# Designing an antibody against a zinc-ribbon domain

The surface covered by this antibody Fv consists mostly of loops, with a little helix and strand, and mixes aromatic side chains with charged ones. It belongs to a zinc-ribbon domain containing protein from Burkholderiales.

Target: MSTLIDRTKWSDASRRSSGHYDAQATEYEGIRCQCRKCTRSFVFSAEEQKTTYEVEKRFVWYLPKYCKECIDGD

Starting design: VH: QVQLVQSGAEVKKPGSSVKVSCKASGYTFGEYMIHWVRQAPGQGLEWIGWIFPGFDDIEYNEKFKGKATITADESTNTAYMELSSLRSEDTAVYYCARYDFVYYSMYWGQGTLVTVSS VL: DIQMTQSPSTLSASVGDRVTITCRSSQSIRNPRIINLLEWYQQKPGKAPKLLIYKTSNLQSGVPARFSGSGSGTEFTLTISSLQPDDFATYYCFQNNPQQSTFGQGTKVEVK

The two are predicted to dock like this:
């Protein structure tokens, strides 16, 4: 339930670009990313995606560039 | 109709900088990303970066970090790409292109030739 | 960074030939959230590139049916089933990745 996709809460641009998330998908799935600082693999979690796309209204193409360890040292 | 009109050709000396403009019309400027791509004479296409003006989001090819600066002005529907510390190897045609997520295509500007010579 | 390597760099062919161009990425493009946005472009001298294939295998509107694309993971192929005079051009694969977009170095298809 907390990871269900609510496309009505996406930005307008994201709604027009729904092809970036499988149109049949009903839930976010963790996305494997590579950190640009340490080069290690990390996961952009379903919960983080929901906040990012539905609350912060970031475009659904957005992916984090750095793992949490490399960001938290700011 | 989507249109991207770029600034005119430039002749520059090594060590200087150049700023290419790309004025967009026929769509909502902030809602689509714009790519910058270059092509040196007789060479392939090289991706420089993209900007998503409405989200203030930018990505660069690592090769161009510190060399290229991509910006956009939503009030004039214009994207910009600036290259610094120009070298002869930077001689190329520079394109802006709008990516269309609905129809999966790029709409290309006409290109801007930047020539770097002494 | 992800690299896209095309082969061959130059291909000499005659009208009627079957032409195959491959594109290999240094990392898998498949992502469960993002549809594979591997694209193929045709470019003729003095012109901007023209999209032929999107999402690996989908033919763009107005592109002749002799063009086809296939592939998955790290290996992708553009095929021209029977080369026509209009098909002598340079072809590029393009990975449309949210963290980095990358062109292959190109394949020039020229008259034998």

All structures and changes in binding described here are predictions, not measurements. Numbering is sequential along each chain. Binder residues are marked VH or VL, and unmarked residues belong to the target. The starting design is the first lead.

## Trial 1: VL p.Asn97Glu/p.Gln99Ser

This CDR-L3 variant is predicted to behave as a binder equivalent to the current lead. VL Ser99 keeps a backbone hydrogen bond to Arg36 but loses the glutamine's packing on Leu63 and its bond to the Pro64 backbone. VL Glu97 only grazes the target.

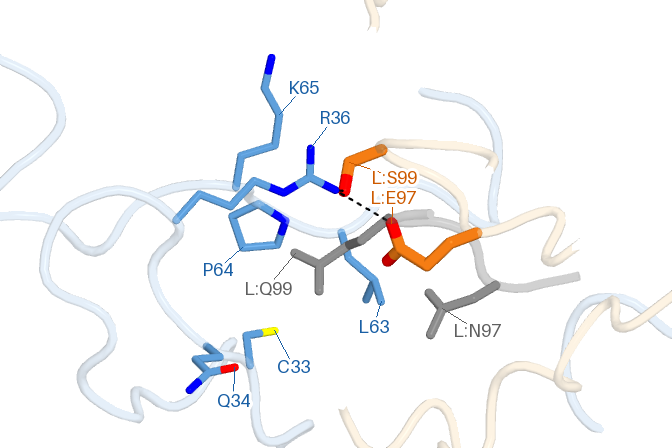
VL p.Asn97Glu/p.Gln99Ser near Arg36, Leu63 and Pro64, with old side chains gray, new ones orange and target residues blue. These views use one predicted model apiece and draw its polar contacts as dashes; the text follows the consensus of the predictions, so the two can differ.

## Trial 2: VL p.Arg33Phe

Adding this change should make binding no different. In CDR-L1, VL Arg33 lies against Tyr21 and Ile31, while phenylalanine keeps only Tyr21. The positive charge appears dispensable.

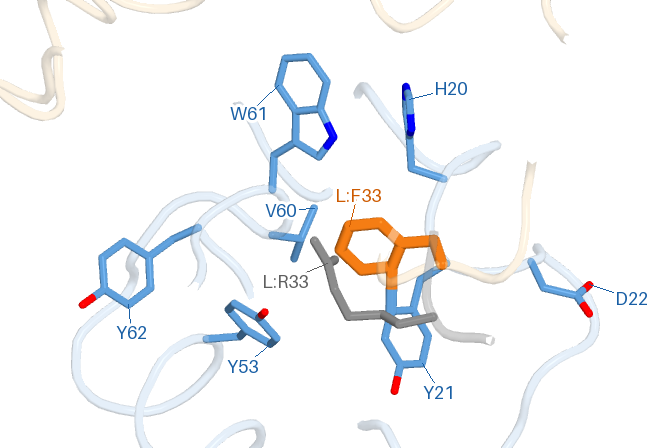
VL p.Arg33Phe near His20, Tyr21 and Asp22.

## Trial 3: VH p.Phe101Thr / VL p.Asn97Glu

In silico, affinity is on par with the current lead. In CDR-H3, VH Thr101 still meets Ser17, His20 and Trp61 but no longer reaches Phe59. VH Met33 picks up that contact, perhaps compensating. VL Glu97 has no steady partner.

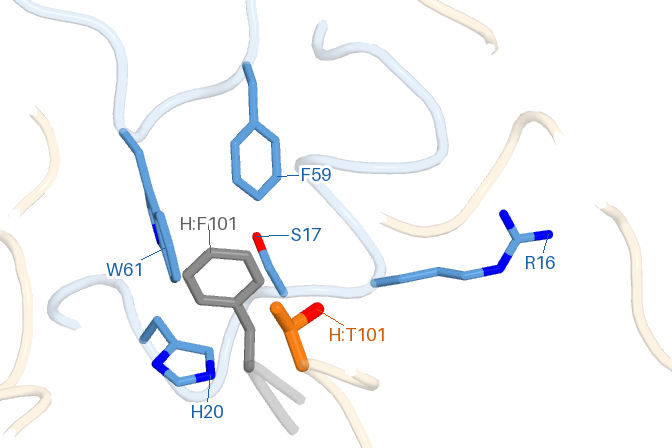
VH p.Phe101Thr among Ser17, His20, Phe59 and Trp61.

## Trial 4: VL p.Gln99Tyr

This variant is predicted to be an improved binder and becomes the current lead. VL Tyr99 keeps the hydrogen bonds to Arg36 and Pro64 and extends its packing from Leu63 to Pro64 and Lys65. The ring's broader surface plausibly explains the gain.

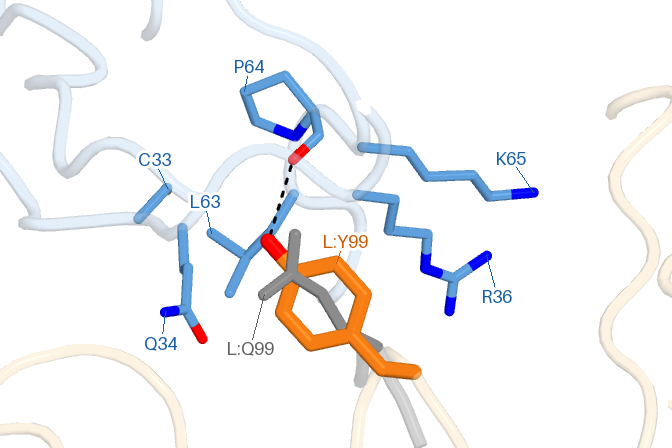
VL p.Gln99Tyr beside Arg36, Leu63, Pro64 and Lys65.

## Trial 5: VH p.Phe55Ile / VL p.Asn96Tyr

These changes should make binding much weaker. In the current lead, VH Phe55 of CDR-H2 rests on Ala13, Arg58 and Phe59, and VL Asn96 on Trp61. Losing one ring or crowding in another could be responsible, but the variant cannot be placed reliably, so its contacts are unknown.

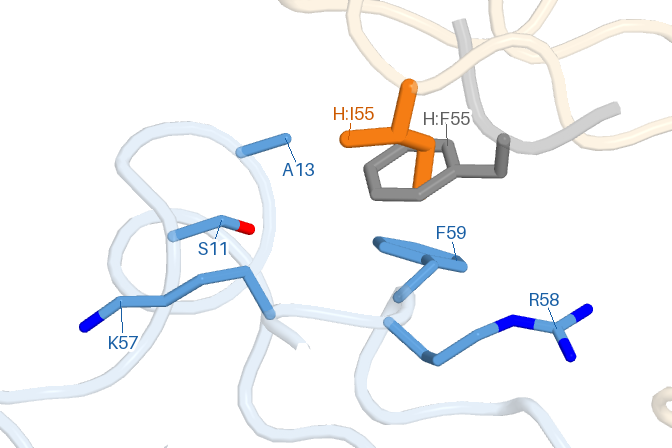
VH p.Phe55Ile near Ala13, Arg58 and Phe59.

## Trial 6: VH p.Tyr32Arg/p.Phe55Tyr

Computed affinity declines relative to the current lead. VH Arg32 brings a positive charge close to Arg16, which the tyrosine only brushed. VH Tyr55 gains a hydrogen bond to Ser11 but stops packing on Arg58. Repulsion is a plausible cause, though the two changes are not separated.

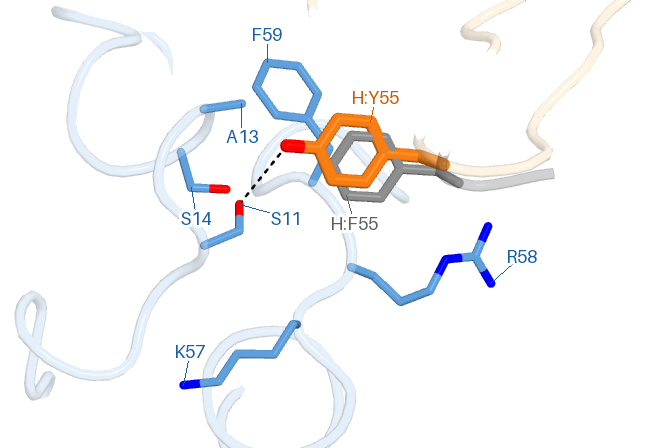
VH p.Phe55Tyr near Ser11, Ala13, Arg58 and Phe59.

## Trial 7: VH p.Phe101Tyr/p.Tyr104Leu

This variant is modelled as equivalent to the current lead. VH Tyr101 trades His20 and Trp61 for Ala13, Arg16 and Ser17, hydrogen bonding to Arg16 and the Ser18 backbone. VH Leu104 largely gives up the packing on His20. Gains and losses may cancel.

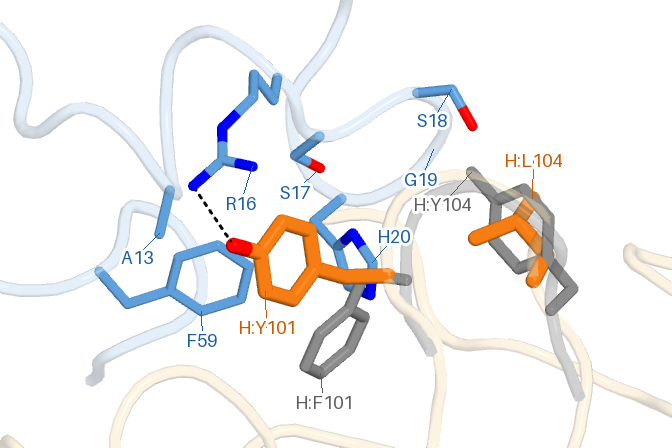
VH p.Phe101Tyr/p.Tyr104Leu along Arg16, Ser17, Ser18 and His20.

## Trial 8: VL p.Asn31Gln/p.Asn97Gly

Adding this pair should make binding tighter, and it is carried forward. VL residue 31 shifts its light touch from Ile31 to Leu63, while VL residue 97 still just skims Trp61. Elsewhere, VH Tyr104 gains a hydrogen bond to Ser18 and some VL contacts disappear. The contacts offer no clear explanation.

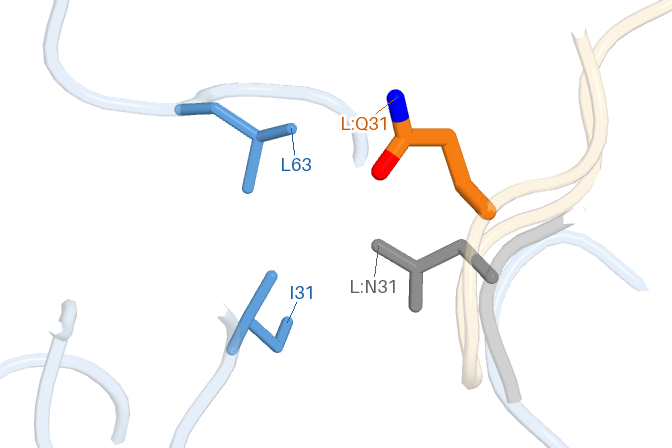
VL p.Asn31Gln near Ile31 and Leu63.

## Trial 9: VH p.Glu59Pro/p.His101 in place of Phe101

In silico, the affinity of VH p.Glu59Pro/p.Phe101His falls far below that of the current lead. Proline removes salt bridges to Arg36 and Lys65 and constrains the CDR-H2 backbone, while VH His101 lacks the phenylalanine's contact with His20. Other VH acids form replacement bridges, apparently without rescuing the pair.

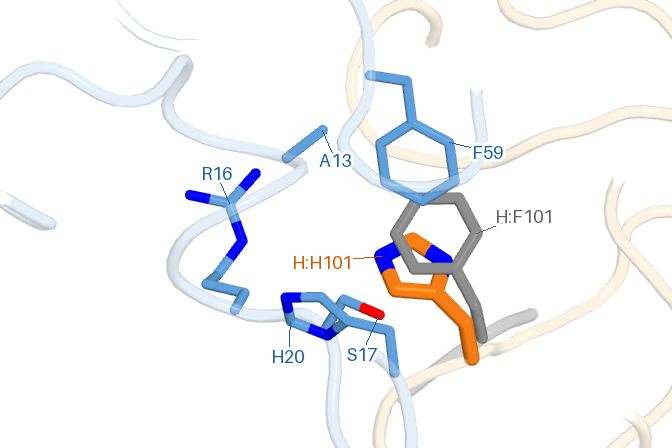
VH p.Phe101His near Ser17, His20 and Phe59.

## Trial 10: VH p.Asp57Trp/p.Glu59Phe

This variant is predicted to be a severely compromised binder. No trustworthy pose emerges, so any explanation is tentative. Bulky neutral rings replace acids that paired with Arg58, Arg36 and Lys65, suggesting that this basic patch needs negative partners.

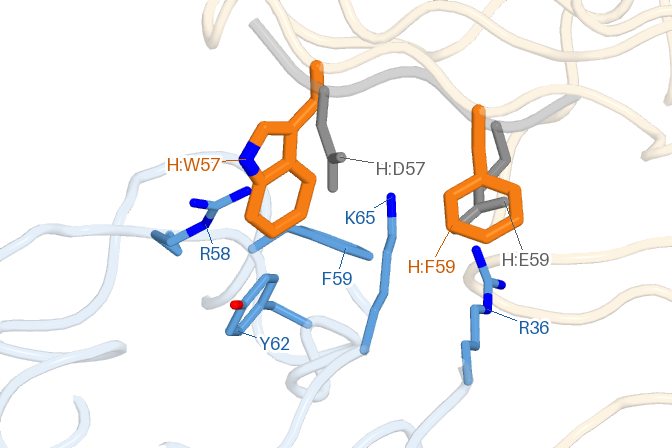
VH p.Asp57Trp/p.Glu59Phe laid onto the earlier design's pose, near Arg36, Arg58 and Lys65.

## Trial 11: VH p.Tyr104Asp

This change should leave binding about the same. VH Tyr104 hydrogen bonds to Ser18 and lies on His20, whereas aspartate makes no lasting contact. VL Ile35 now meets His20, so the tyrosine's contribution seems small or replaceable.

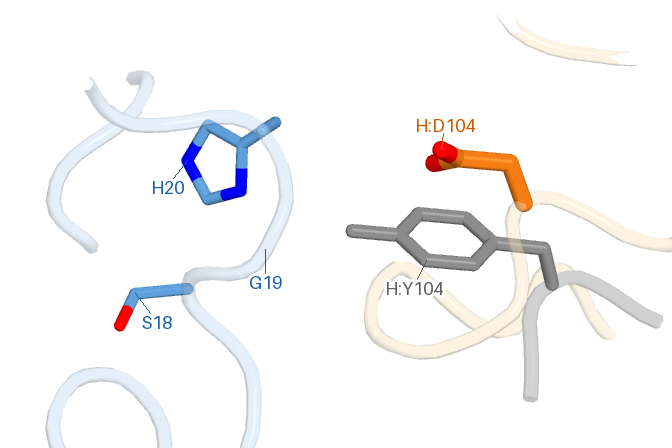
VH p.Tyr104Asp near Ser18, Gly19 and His20.

## Trial 12: VL p.Pro32Gly/p.Arg33Asn

Computed affinity improves, and this variant becomes the current lead. VL Asn33 gives up the arginine's salt bridges to Asp22 and Glu29, but hydrogen bonds to Tyr21 and the Glu27 backbone and packs against Ala25. VL Arg30 takes over the Asp22 bridge, and VL Ile35 gains a backbone bond with His20. VL Gly32 hardly meets the target, but its flexibility may help CDR-L1 settle.

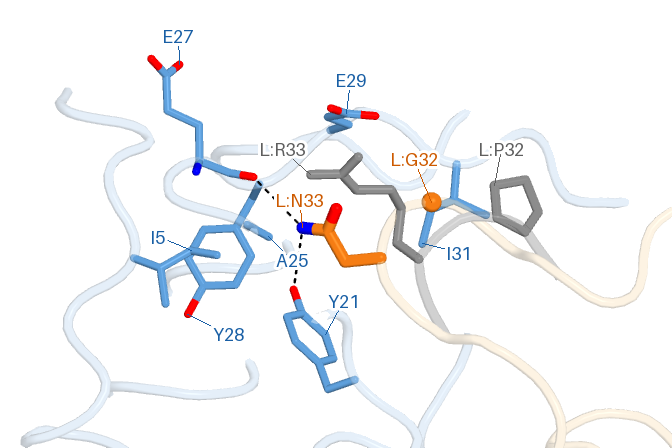
VL p.Pro32Gly/p.Arg33Asn near Tyr21, Ala25, Glu27 and Glu29.

## Trial 13: VL p.Gln31Pro/p.Leu37Val

This variant is modelled as a compromised binder. VL Pro31 loses the glutamine's packing on Leu63, and the shorter VL Val37 scarcely reaches His20. Either the lost packing or a stiffer CDR-L1 could be responsible.

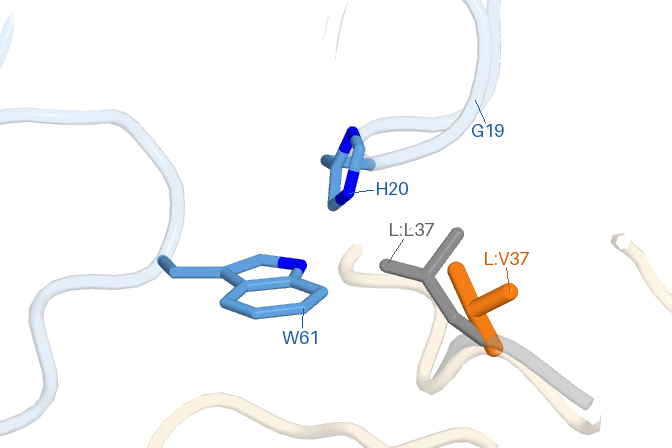
VL p.Leu37Val near His20 and Trp61.

## Trial 14: VH p.Ile58Asp / VL p.Tyr99Gln

Adding these changes should make binding tighter, and both are carried forward. VH Asp58 exchanges a backbone hydrogen bond to Lys65 for one to Arg36, adding a salt bridge there. The restored VL Gln99 keeps Leu63 but bonds to the backbone of Arg32 instead of Pro64, and VL Gln31 settles against Ile31 and Arg32. Since tyrosine outdid glutamine in trial 4, the new acid is a tempting explanation, but it is never tested alone.

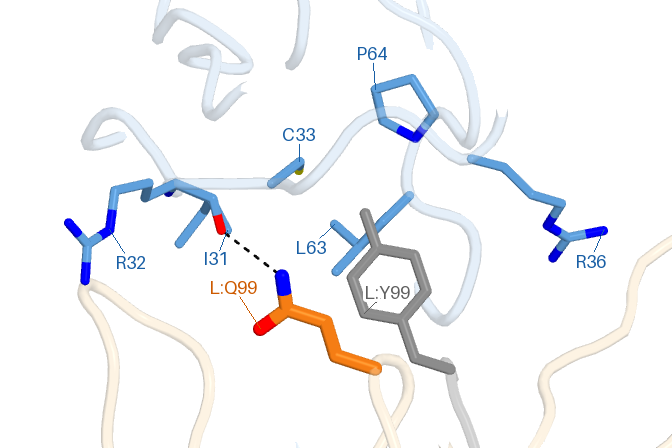
VL p.Tyr99Gln near Arg32, Leu63 and Pro64.

## Trial 15: VH p.Phe101Trp / VL p.Gly97Glu

In silico, affinity drops steeply relative to the current lead. VH Trp101 adds His20 to the contacts with Ser17, Phe59 and Trp61, and VL Glu97 remains peripheral. However, VL Arg30 loses Asp22, and VL Gln31 loses Ile31 and its bond to Arg32. The larger ring or the loss of glycine may shift the fit.

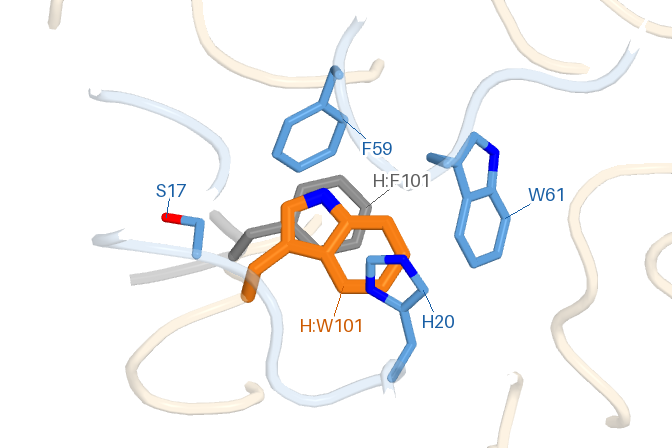
VH p.Phe101Trp among Ser17, His20, Phe59 and Trp61.

## Trial 16: VL p.Asn96Val

This variant is predicted to be a poorer binder. VL Val96 packs on Trp61, which the asparagine now only brushes, while VL Lys55 loses Gly19. The added contact does not explain the decline, though a branched, nonpolar side chain may suit CDR-L3 less well.

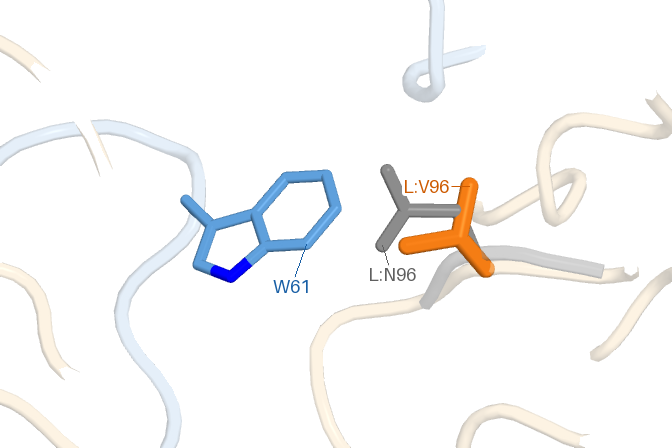
VL p.Asn96Val beside Trp61.

## Trial 17: VL p.Gln31Ser

This change should make no real difference to binding. Serine loses the hydrogen bond to the Arg32 backbone and most of the packing on Ile31 and Arg32. Those contacts therefore seem to contribute little.

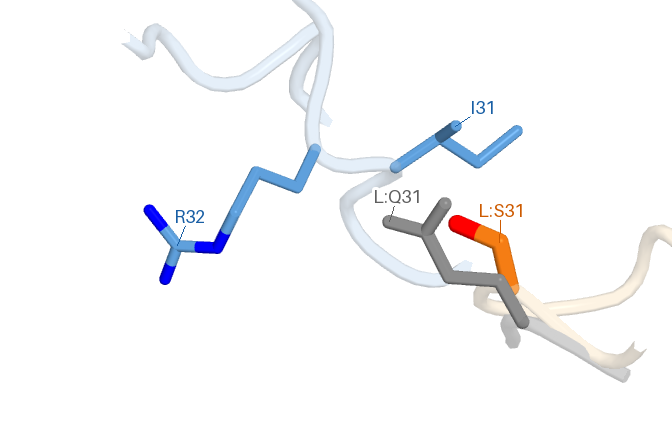
VL p.Gln31Ser near Ile31 and Arg32.

## Trial 18: VH p.Phe52Trp

Computed affinity matches the current lead. Either ring at this CDR-H2 position lies against Phe59 and Trp61. With tryptophan, VH Phe101 loses Phe59, so the extra bulk may merely redistribute packing.

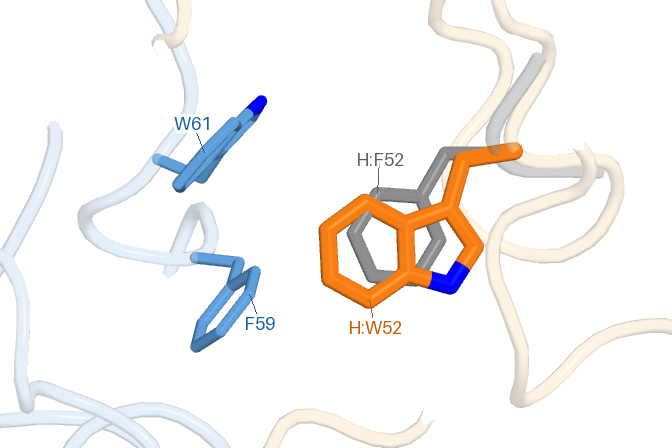
VH p.Phe52Trp beside Phe59 and Trp61.

## The final design

The best design is the lead from trial 14, which has a confidently modelled interface and is predicted to bind far better than the start. It carries VH p.Ile58Asp and VL p.Asn31Gln/p.Pro32Gly/p.Arg33Asn/p.Asn97Gly.

Final design: VH: QVQLVQSGAEVKKPGSSVKVSCKASGYTFGEYMIHWVRQAPGQGLEWIGWIFPGFDDDEYNEKFKGKATITADESTNTAYMELSSLRSEDTAVYYCARYDFVYYSMYWGQGTLVTVSS VL: DIQMTQSPSTLSASVGDRVTITCRSSQSIRQGNIINLLEWYQQKPGKAPKLLIYKTSNLQSGVPARFSGSGSGTEFTLTISSLQPDDFATYYCFQNGPQQSTFGQGTKVEVK

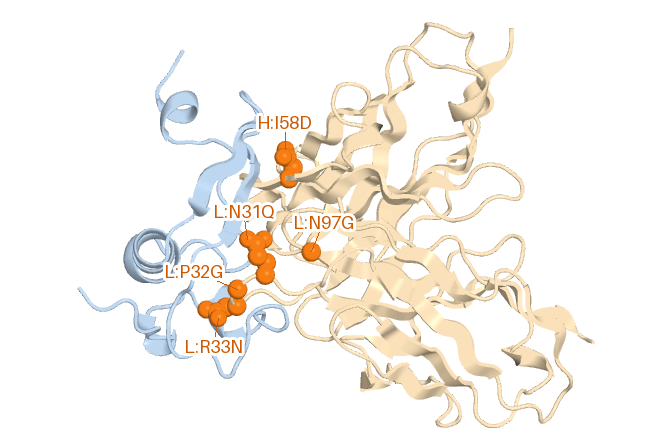
The whole final complex, with the target pale blue, the binder pale orange and side chains that differ from the start as orange spheres.

## What this target wants from a binder

The predictions favor hydrophobic cover over Phe59, Trp61 and Leu63. VH Met33, Trp50, Phe52, Phe55 and Phe101 supply it, along with VL Ile34, Leu37 and Pro98. Enlarging the rings at VH 52 or VH 101 brings no predicted gain.

For the basic patch around Arg36 and Lys65, they favor acids at VH 57, 58 and 59. Along the loop from His20 to Glu27, they favor a flexible, hydrogen-bonding CDR-L1, with VL Gly32 and Asn33 together and VL Arg30 facing Asp22. VL 99 reaches Leu63 as either glutamine or tyrosine, while VL 31 tolerates serine and VH 104 tolerates aspartate.

The predictions argue against replacing VL Asn96 with valine. With less certainty, because these changes come in pairs, they also disfavor removing the CDR-H2 acids, replacing VH Phe55, placing positive charge near Arg16, shortening VL Leu37, and putting proline at VH 59 or VL 31.